Mutating a minibinder against a Roseovarius N-acetyltransferase

The target is an N-acetyltransferase from Roseovarius, possibly a single domain of it.

Target sequence: MSQSLTALRPVAERDHPVLSELRQDVVLQRMLLGAAEPITEPVADWLTRRAAAGWIMTVTDAADTCLGYVQLFDRHDNNRTAWFGICLALQARGRGHGRAATLQTLEIARTEMNLRKVSLKVRADNPASRLYSRLGFRAVGTQRAEYDDGATLHDVVIMEYLFDGRSAA

Starting binder: MSKFEKILEEVAPEFINADEETKALLVDTVYDYFLGGYVDKDPKDMTEEEVEEVVKVVKEYFEENLK

In silico complex, binder last:
Amino acid sequence: MSQSLTALRPVAERDHPVLSELRQDVVLQRMLLGAAEPITEPVADWLTRRAAAGWIMTVTDAADTCLGYVQLFDRHDNNRTAWFGICLALQARGRGHGRAATLQTLEIARTEMNLRKVSLKVRADNPASRLYSRLGFRAVGTQRAEYDDGATLHDVVIMEYLFDGRSAA
Amino acid sequence: MSKFEKILEEVAPEFINADEETKALLVDTVYDYFLGGYVDKDPKDMTEEEVEEVVKVVKEYFEENLK
């Protein structure tokens, strides 16, 4: 079995229209625990904040098409932990890009950022939790009525990926 | 019948003799469709058209990458 050709690269200015569209897509953001209202912050300002406080990359296909982005955020230096987020356009779905981007992010977290654990939150009704489980994330709890999408309260599952503990260097 | 079971039935006849690794990749591919949260629905509430779209995308991926 071969993986789809998926890459992570630094965000380029040419990606901004796609990133803006994804961030303004309220339906998408509500499933991803994002803003319940349209995001009005310019993409460039958002990226400046992310460069100062975290890590963000563009997800691409083999043709270097921007498919969306991945993030590692709320990094904790002492605990060597961070939170993972991913947002993909519709055309990227069901083609292995999400799986590949997640695995590549975990490798960067382990080797370049020396993290020992990566966590994520997923809406309890989002089937993506099944993919995260198959990739090695484990559910650790459910936060009841955690996310307010502006109309409905949703339960949120917390999942963790723990590197083999032997990476504590 | 769940929407996921319906999706697997639509794809499974094409891959009836697949090994366990191939079947696992098929399941991963179905769930990869929901990574990134585009569909704002519980799978049980998806319309027939939405289910058919997922099946189409998964079949295209499987045909392109598992031959």

Every structure and outcome here is a model's prediction, and experiments might show otherwise.

Mutant 1. The starting binder, our first incumbent, cannot be placed reliably on the target, so its residues have no known partners. A24→E, in its second helix, would impair recognition. True? Result: Not true; predicted recognition holds about steady. The placement remains uncertain, and the incumbent stays.

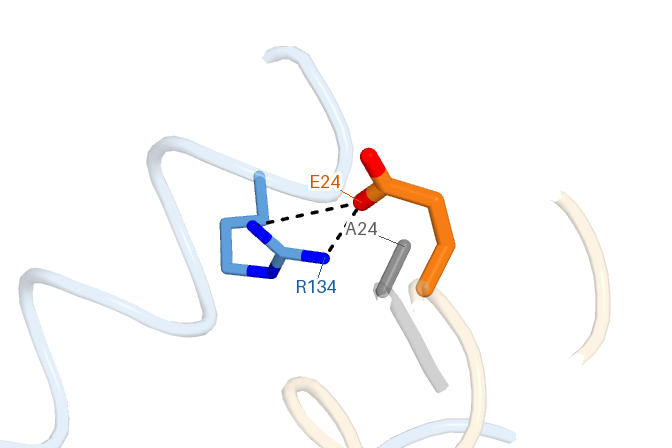
Binder mutation A24→E near target R134, with the old side chain gray, the new one orange and target residues blue. The close-ups each come from a single predicted structure, whose polar contacts are dashed; the description keeps to bonds found in a majority of the models.

Mutant 2. E21→S/Y38→E/Y61→F changes the binder's second helix, the following loop and the third helix, all without established contacts. How does it stack up against the incumbent? Result: Behind it in predicted binding. No dependable pose emerges, and the blame cannot be divided among the mutations.

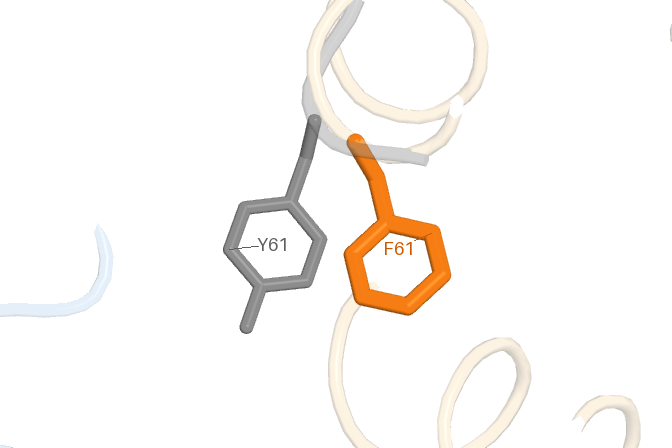
Y61→F, with the old binder overlaid on the new pose and no target residue close enough to draw.

Mutant 3. Suppose I16→P/K23→L/D42→E were introduced, at two loop positions and one in the second helix, none with a known partner. What would happen to binding? Result: Probably little change. The binder still has no settled position, and the mutations are not kept.

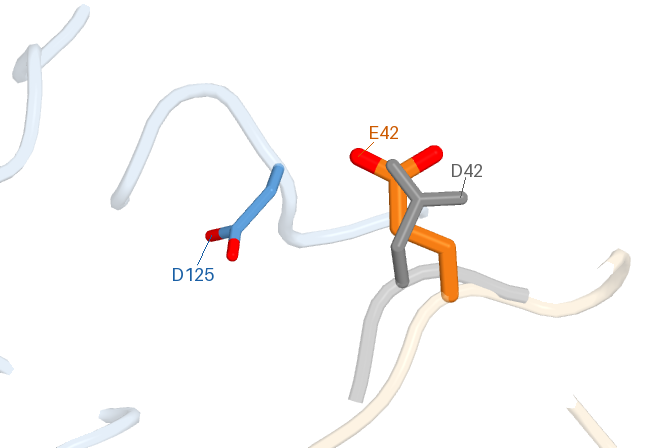
Binder mutation D42→E, shown with target D125.

Mutant 4. L25→A, shortening a second-helix leucine with no assigned contact, would impair recognition. True? Result: True, recognition is predicted to suffer. The leucine may support the binder's own fold, but there is no trustworthy interface to consult.

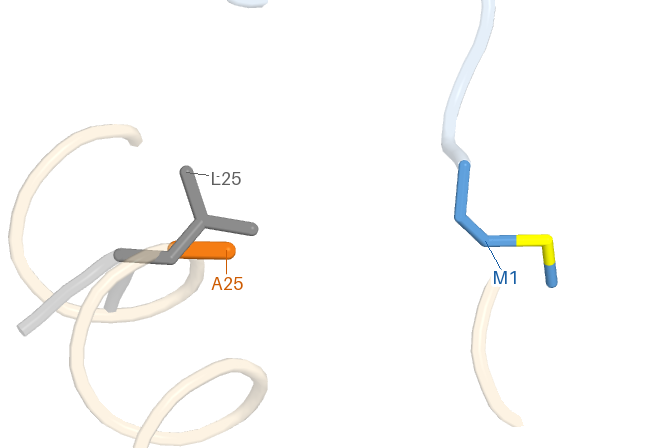
Binder mutation L25→A, shown with target M1.

Mutant 5. D32→G removes a second-helix side chain whose partners are so far unknown. How does this mutant compare with the incumbent? Result: Behind it in computed binding, with the pose still unresolved. Losing the carboxylate could matter, as could glycine's tendency to loosen helices.

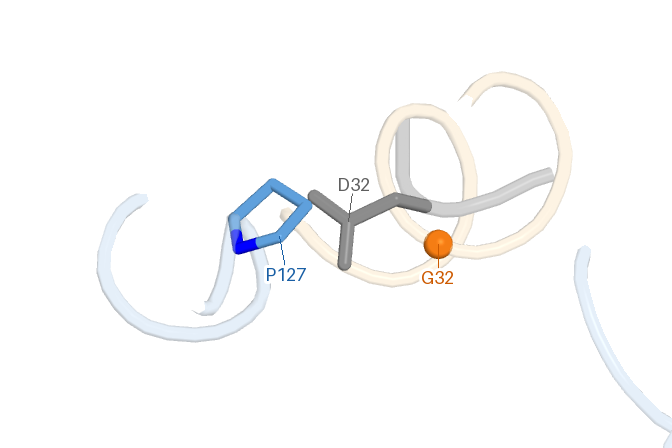
D32→G and target P127, with the old binder overlaid on the new pose.

Mutant 6. Suppose E21→W put a bulky aromatic early in the second helix, where the glutamate has no defined contact. What would binding do? Result: It would probably weaken. The binder's placement is again too uncertain to say why.

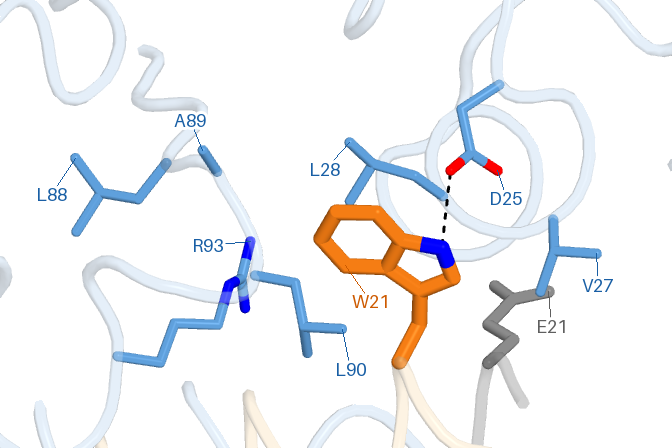
E21→W among target residues including V27, L28, L90 and R93, with the old binder overlaid on the new pose.

Mutant 7. D32→N/Y33→R/L35→N, replacing an acid, an aromatic and a leucine of unknown role in the second helix, would impair recognition. True? Result: True, according to the prediction. No reliable contacts appear to explain it, and the starting binder remains the incumbent.

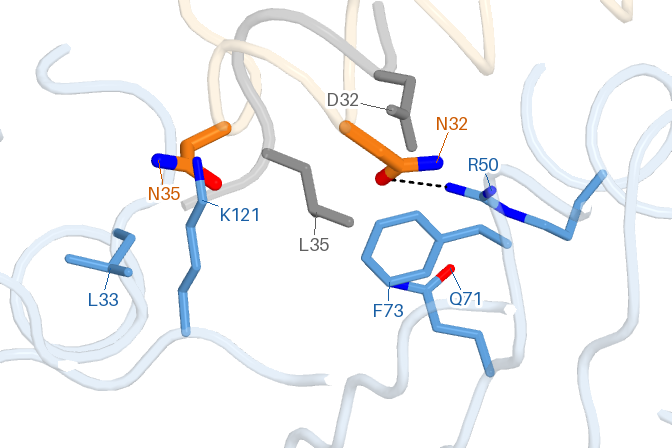
D32→N/L35→N near target L33, R50, Q71, F73 and K121, with the old binder overlaid on the new pose.

Mutant 8. D40→G/D42→E/P43→I rewrites the loop after the second helix, which has no established contacts. Where does it stand against the incumbent? Result: Far ahead in predicted binding, and it becomes the incumbent. The binder now takes a definite pose. Its G40 grazes target M31, R123 and D125, its E42 lies against target D125 and shares a backbone-to-backbone hydrogen bond with it, and its I43 rests on target P127. Trading an aspartate for glycine and removing a proline may let the loop reshape, while shedding a negative charge near target D125. No single mutation can take the credit; D42→E also appeared in mutant 3, with different companions and no net gain.

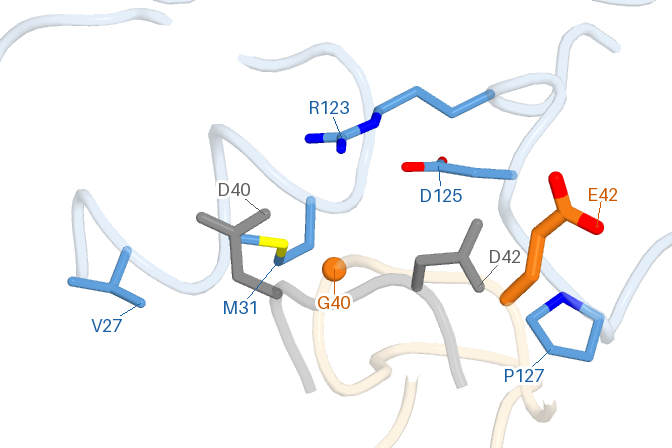
Binder mutations D40→G/D42→E, shown with target V27, M31, R123, D125 and P127.

Mutant 9. The incumbent's Y33, in the second helix, hydrogen-bonds to target R93 and leans on R93 and G94. Suppose Y33→K were introduced. What would happen? Result: Binding would probably weaken sharply. The well-defined pose is lost. A likely reason is that lysine gives up the flat ring and brings positive charge toward an arginine.

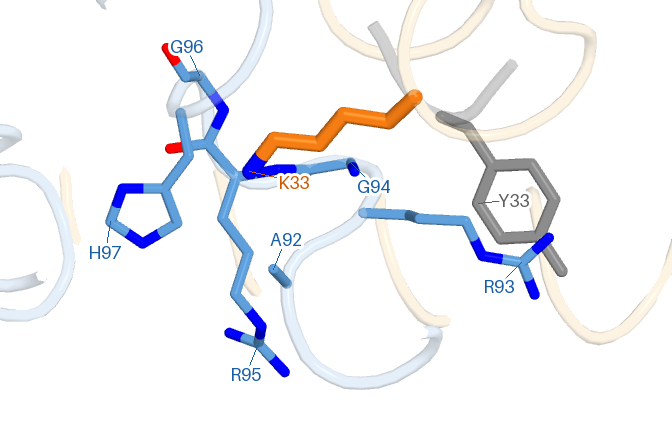
Y33→K overlaid on the earlier design's pose, beside target A92 through H97.

Mutant 10. Binder loop residue Y38 nestles among target M31, R123, D125, N126 and P127, hydrogen-bonding to R123 and D125. Y38→Q would impair recognition. True? Result: True, and the predicted loss is large. Q38 instead hydrogen-bonds to the backbone of target L88 and touches R93. Binder D32 gains contact with target L131, and binder K41 a backbone-to-backbone hydrogen bond with target D125, but these do not compensate. Glutamine can hydrogen-bond, yet apparently cannot fill the tyrosine's site.

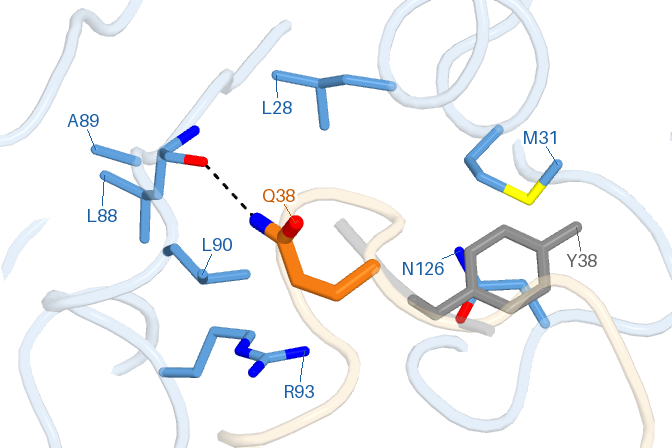
Binder mutation Y38→Q, shown with target residues including M31, L88, R93 and N126.

Mutant 11. K23, in the binder's second helix, makes no lasting contact with the target. How does K23→L measure up to the incumbent? Result: Ahead of it in predicted binding, so it is carried forward. L23 makes no lasting contact either, and a backbone hydrogen bond from binder A24 to target R134 disappears, so the contacts do not explain the gain. Leucine may steady the binder's fold, although mutant 3 included it and gained nothing in its different setting.

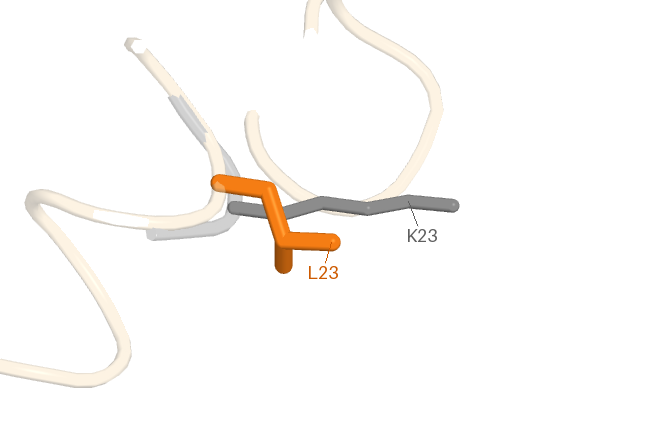
Binder mutation K23→L, with no target residue close enough to draw.

Mutant 12. Along the binder's second helix, A24 brushes target R134, Y31 lies against target P127, R130, L131 and R134, and D32 hydrogen-bonds to the target backbone at G94, R95, G96, G98 and R99. Suppose A24→L/Y31→Q/D32→Q were introduced. What would become of binding? Result: It would probably fall steeply. The binder can no longer be placed with confidence. Losing the ring or the charge could be responsible, but neither is separated from the other or from the added bulk at position 24.

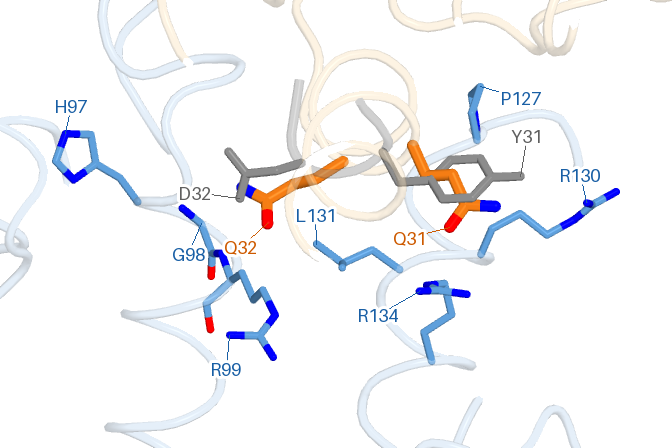
Y31→Q/D32→Q overlaid on the earlier design's pose, with target residues including G98, R99, P127, L131 and R134.

Mutant 13. V57, in the binder's third helix, presses against target R93. V57→A would impair recognition. True? Result: True, and severely so in the model. A57 only skims target R93, G94 and R95. Binder A24 regains its backbone hydrogen bond to target R134 and binder D32 reaches target L131, but binder Y38 loses its packing against target R123 and D125 and its hydrogen bond to D125. The smaller side chain seems to let the binder shift, with costs well beyond the mutated site.

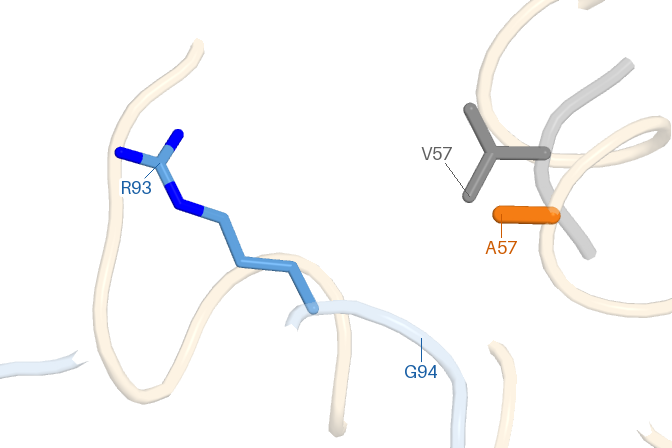
Binder mutation V57→A, shown with target R93 and G94.

Mutant 14. Y31→I changes only the binder tyrosine that covers target P127, R130, L131 and R134. How does it stack up against the incumbent? Result: Far behind in predicted binding, with no reliable pose. Isoleucine is hydrophobic but shorter and branched. Since glutamine here was also part of a large loss, this helical patch probably favors a broad aromatic face.

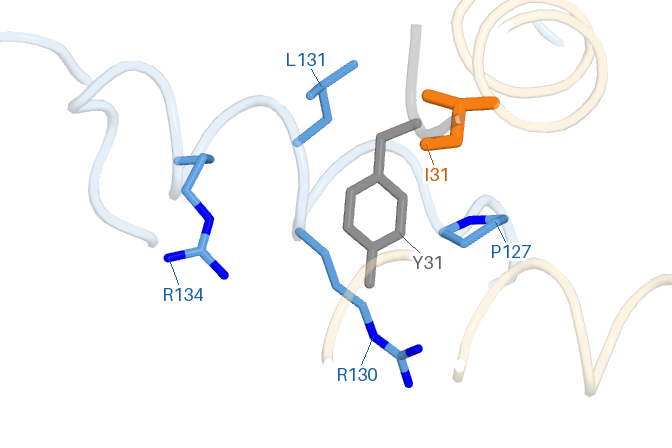
Binder mutation Y31→I, shown with target P127, R130, L131 and R134.

Mutant 15. Binder Y38 occupies the site around target R123 and D125, G40 skirts its edge, and V57 meets target R93. Suppose Y38→D/G40→P/V57→L were introduced. What would binding do? Result: It would probably weaken greatly. The pose becomes uncertain. Aspartate could repel target D125, proline could constrain the loop, and leucine may fit less well than valine; the mutant cannot distinguish these.

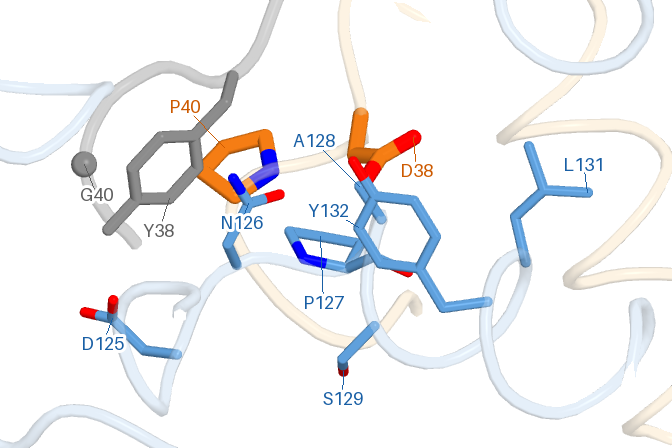
Y38→D/G40→P overlaid on the earlier design's pose, with target residues including D125, N126, P127 and A128.

Mutant 16. Binder D32 touches target G96 and hydrogen-bonds along the backbone from G94 into the helix at R99. D32→T would impair recognition. True? Result: True, with a large predicted loss and no dependable pose. Backbone NH groups at the start of a helix form a natural cradle for an anion, which a neutral hydroxyl probably serves poorly. That reading also fits the losses in mutants carrying glycine, asparagine or glutamine here.

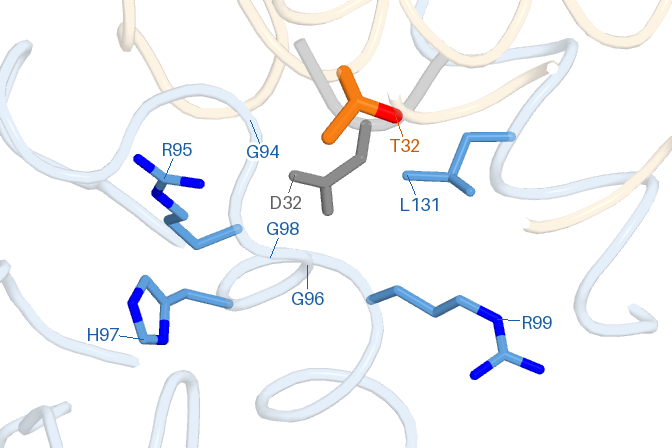
Binder mutation D32→T, shown with target G94 through R99 and L131.

Mutant 17. Binder D28 forms salt bridges with target R99 and R134 and touches L131, binder Y38 bonds to target R123 and D125, and binder E64 pairs with target R95. How does D28→N/Y38→Q/E64→D compare with the incumbent? Result: Far behind in computed binding, and its placement is unreliable. Y38→Q was already very costly alone, so we cannot tell what neutralizing D28 or shortening E64 adds.

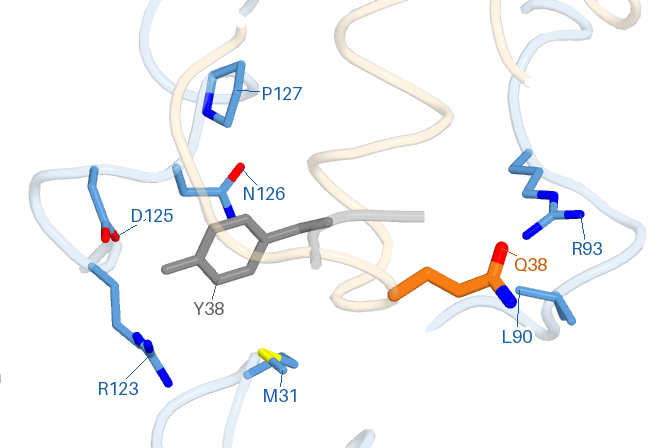
Y38→Q overlaid on the earlier design's pose, with target residues including M31, R123, D125 and P127.

The best design is mutant 11, carrying K23→L/D40→G/D42→E/P43→I. It is predicted to bind far better than the starting binder, with a confidently modelled interface.

Final binder: MSKFEKILEEVAPEFINADEETLALLVDTVYDYFLGGYVGKEIKDMTEEEVEEVVKVVKEYFEENLK

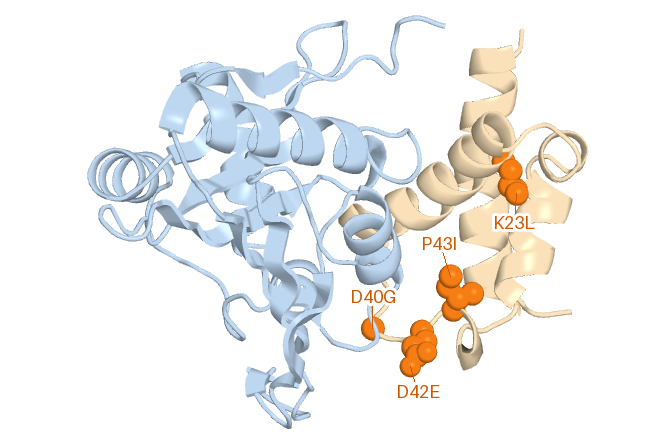
The final complex, with the target pale blue, the binder pale orange and side chains that differ from the start as orange spheres.

What, then, does this target want? The predictions favor a binder helix that offers aspartate at 32 to the target backbone around G94 to R99, with tyrosine at 31 over target P127 and L131 and tyrosine at 33 against target R93. They also favor tyrosine at 38, packing and hydrogen-bonding at target R123 and D125, and valine at 57 against R93. Single mutations support each of these choices.

The binder's G40, E42 and I43 are favored as a set, laying the loop along target D125 and P127, while leucine at 23 helps without steady target contact. Other features rest mainly on the modelled structure. Binder F34 and L35 supply hydrophobic packing around target A128, and binder V27 and Y61 meet target R134 and R95 respectively. The binder's acids answer the target's arginines: D28 with R99 and R134, E53 with R93, and E64 with R95.

The predictions argue against neutralizing position 32, trading the tyrosines at 31, 33 and 38 for nonaromatic residues, placing positive charge beside target R93, or shrinking the valine at 57.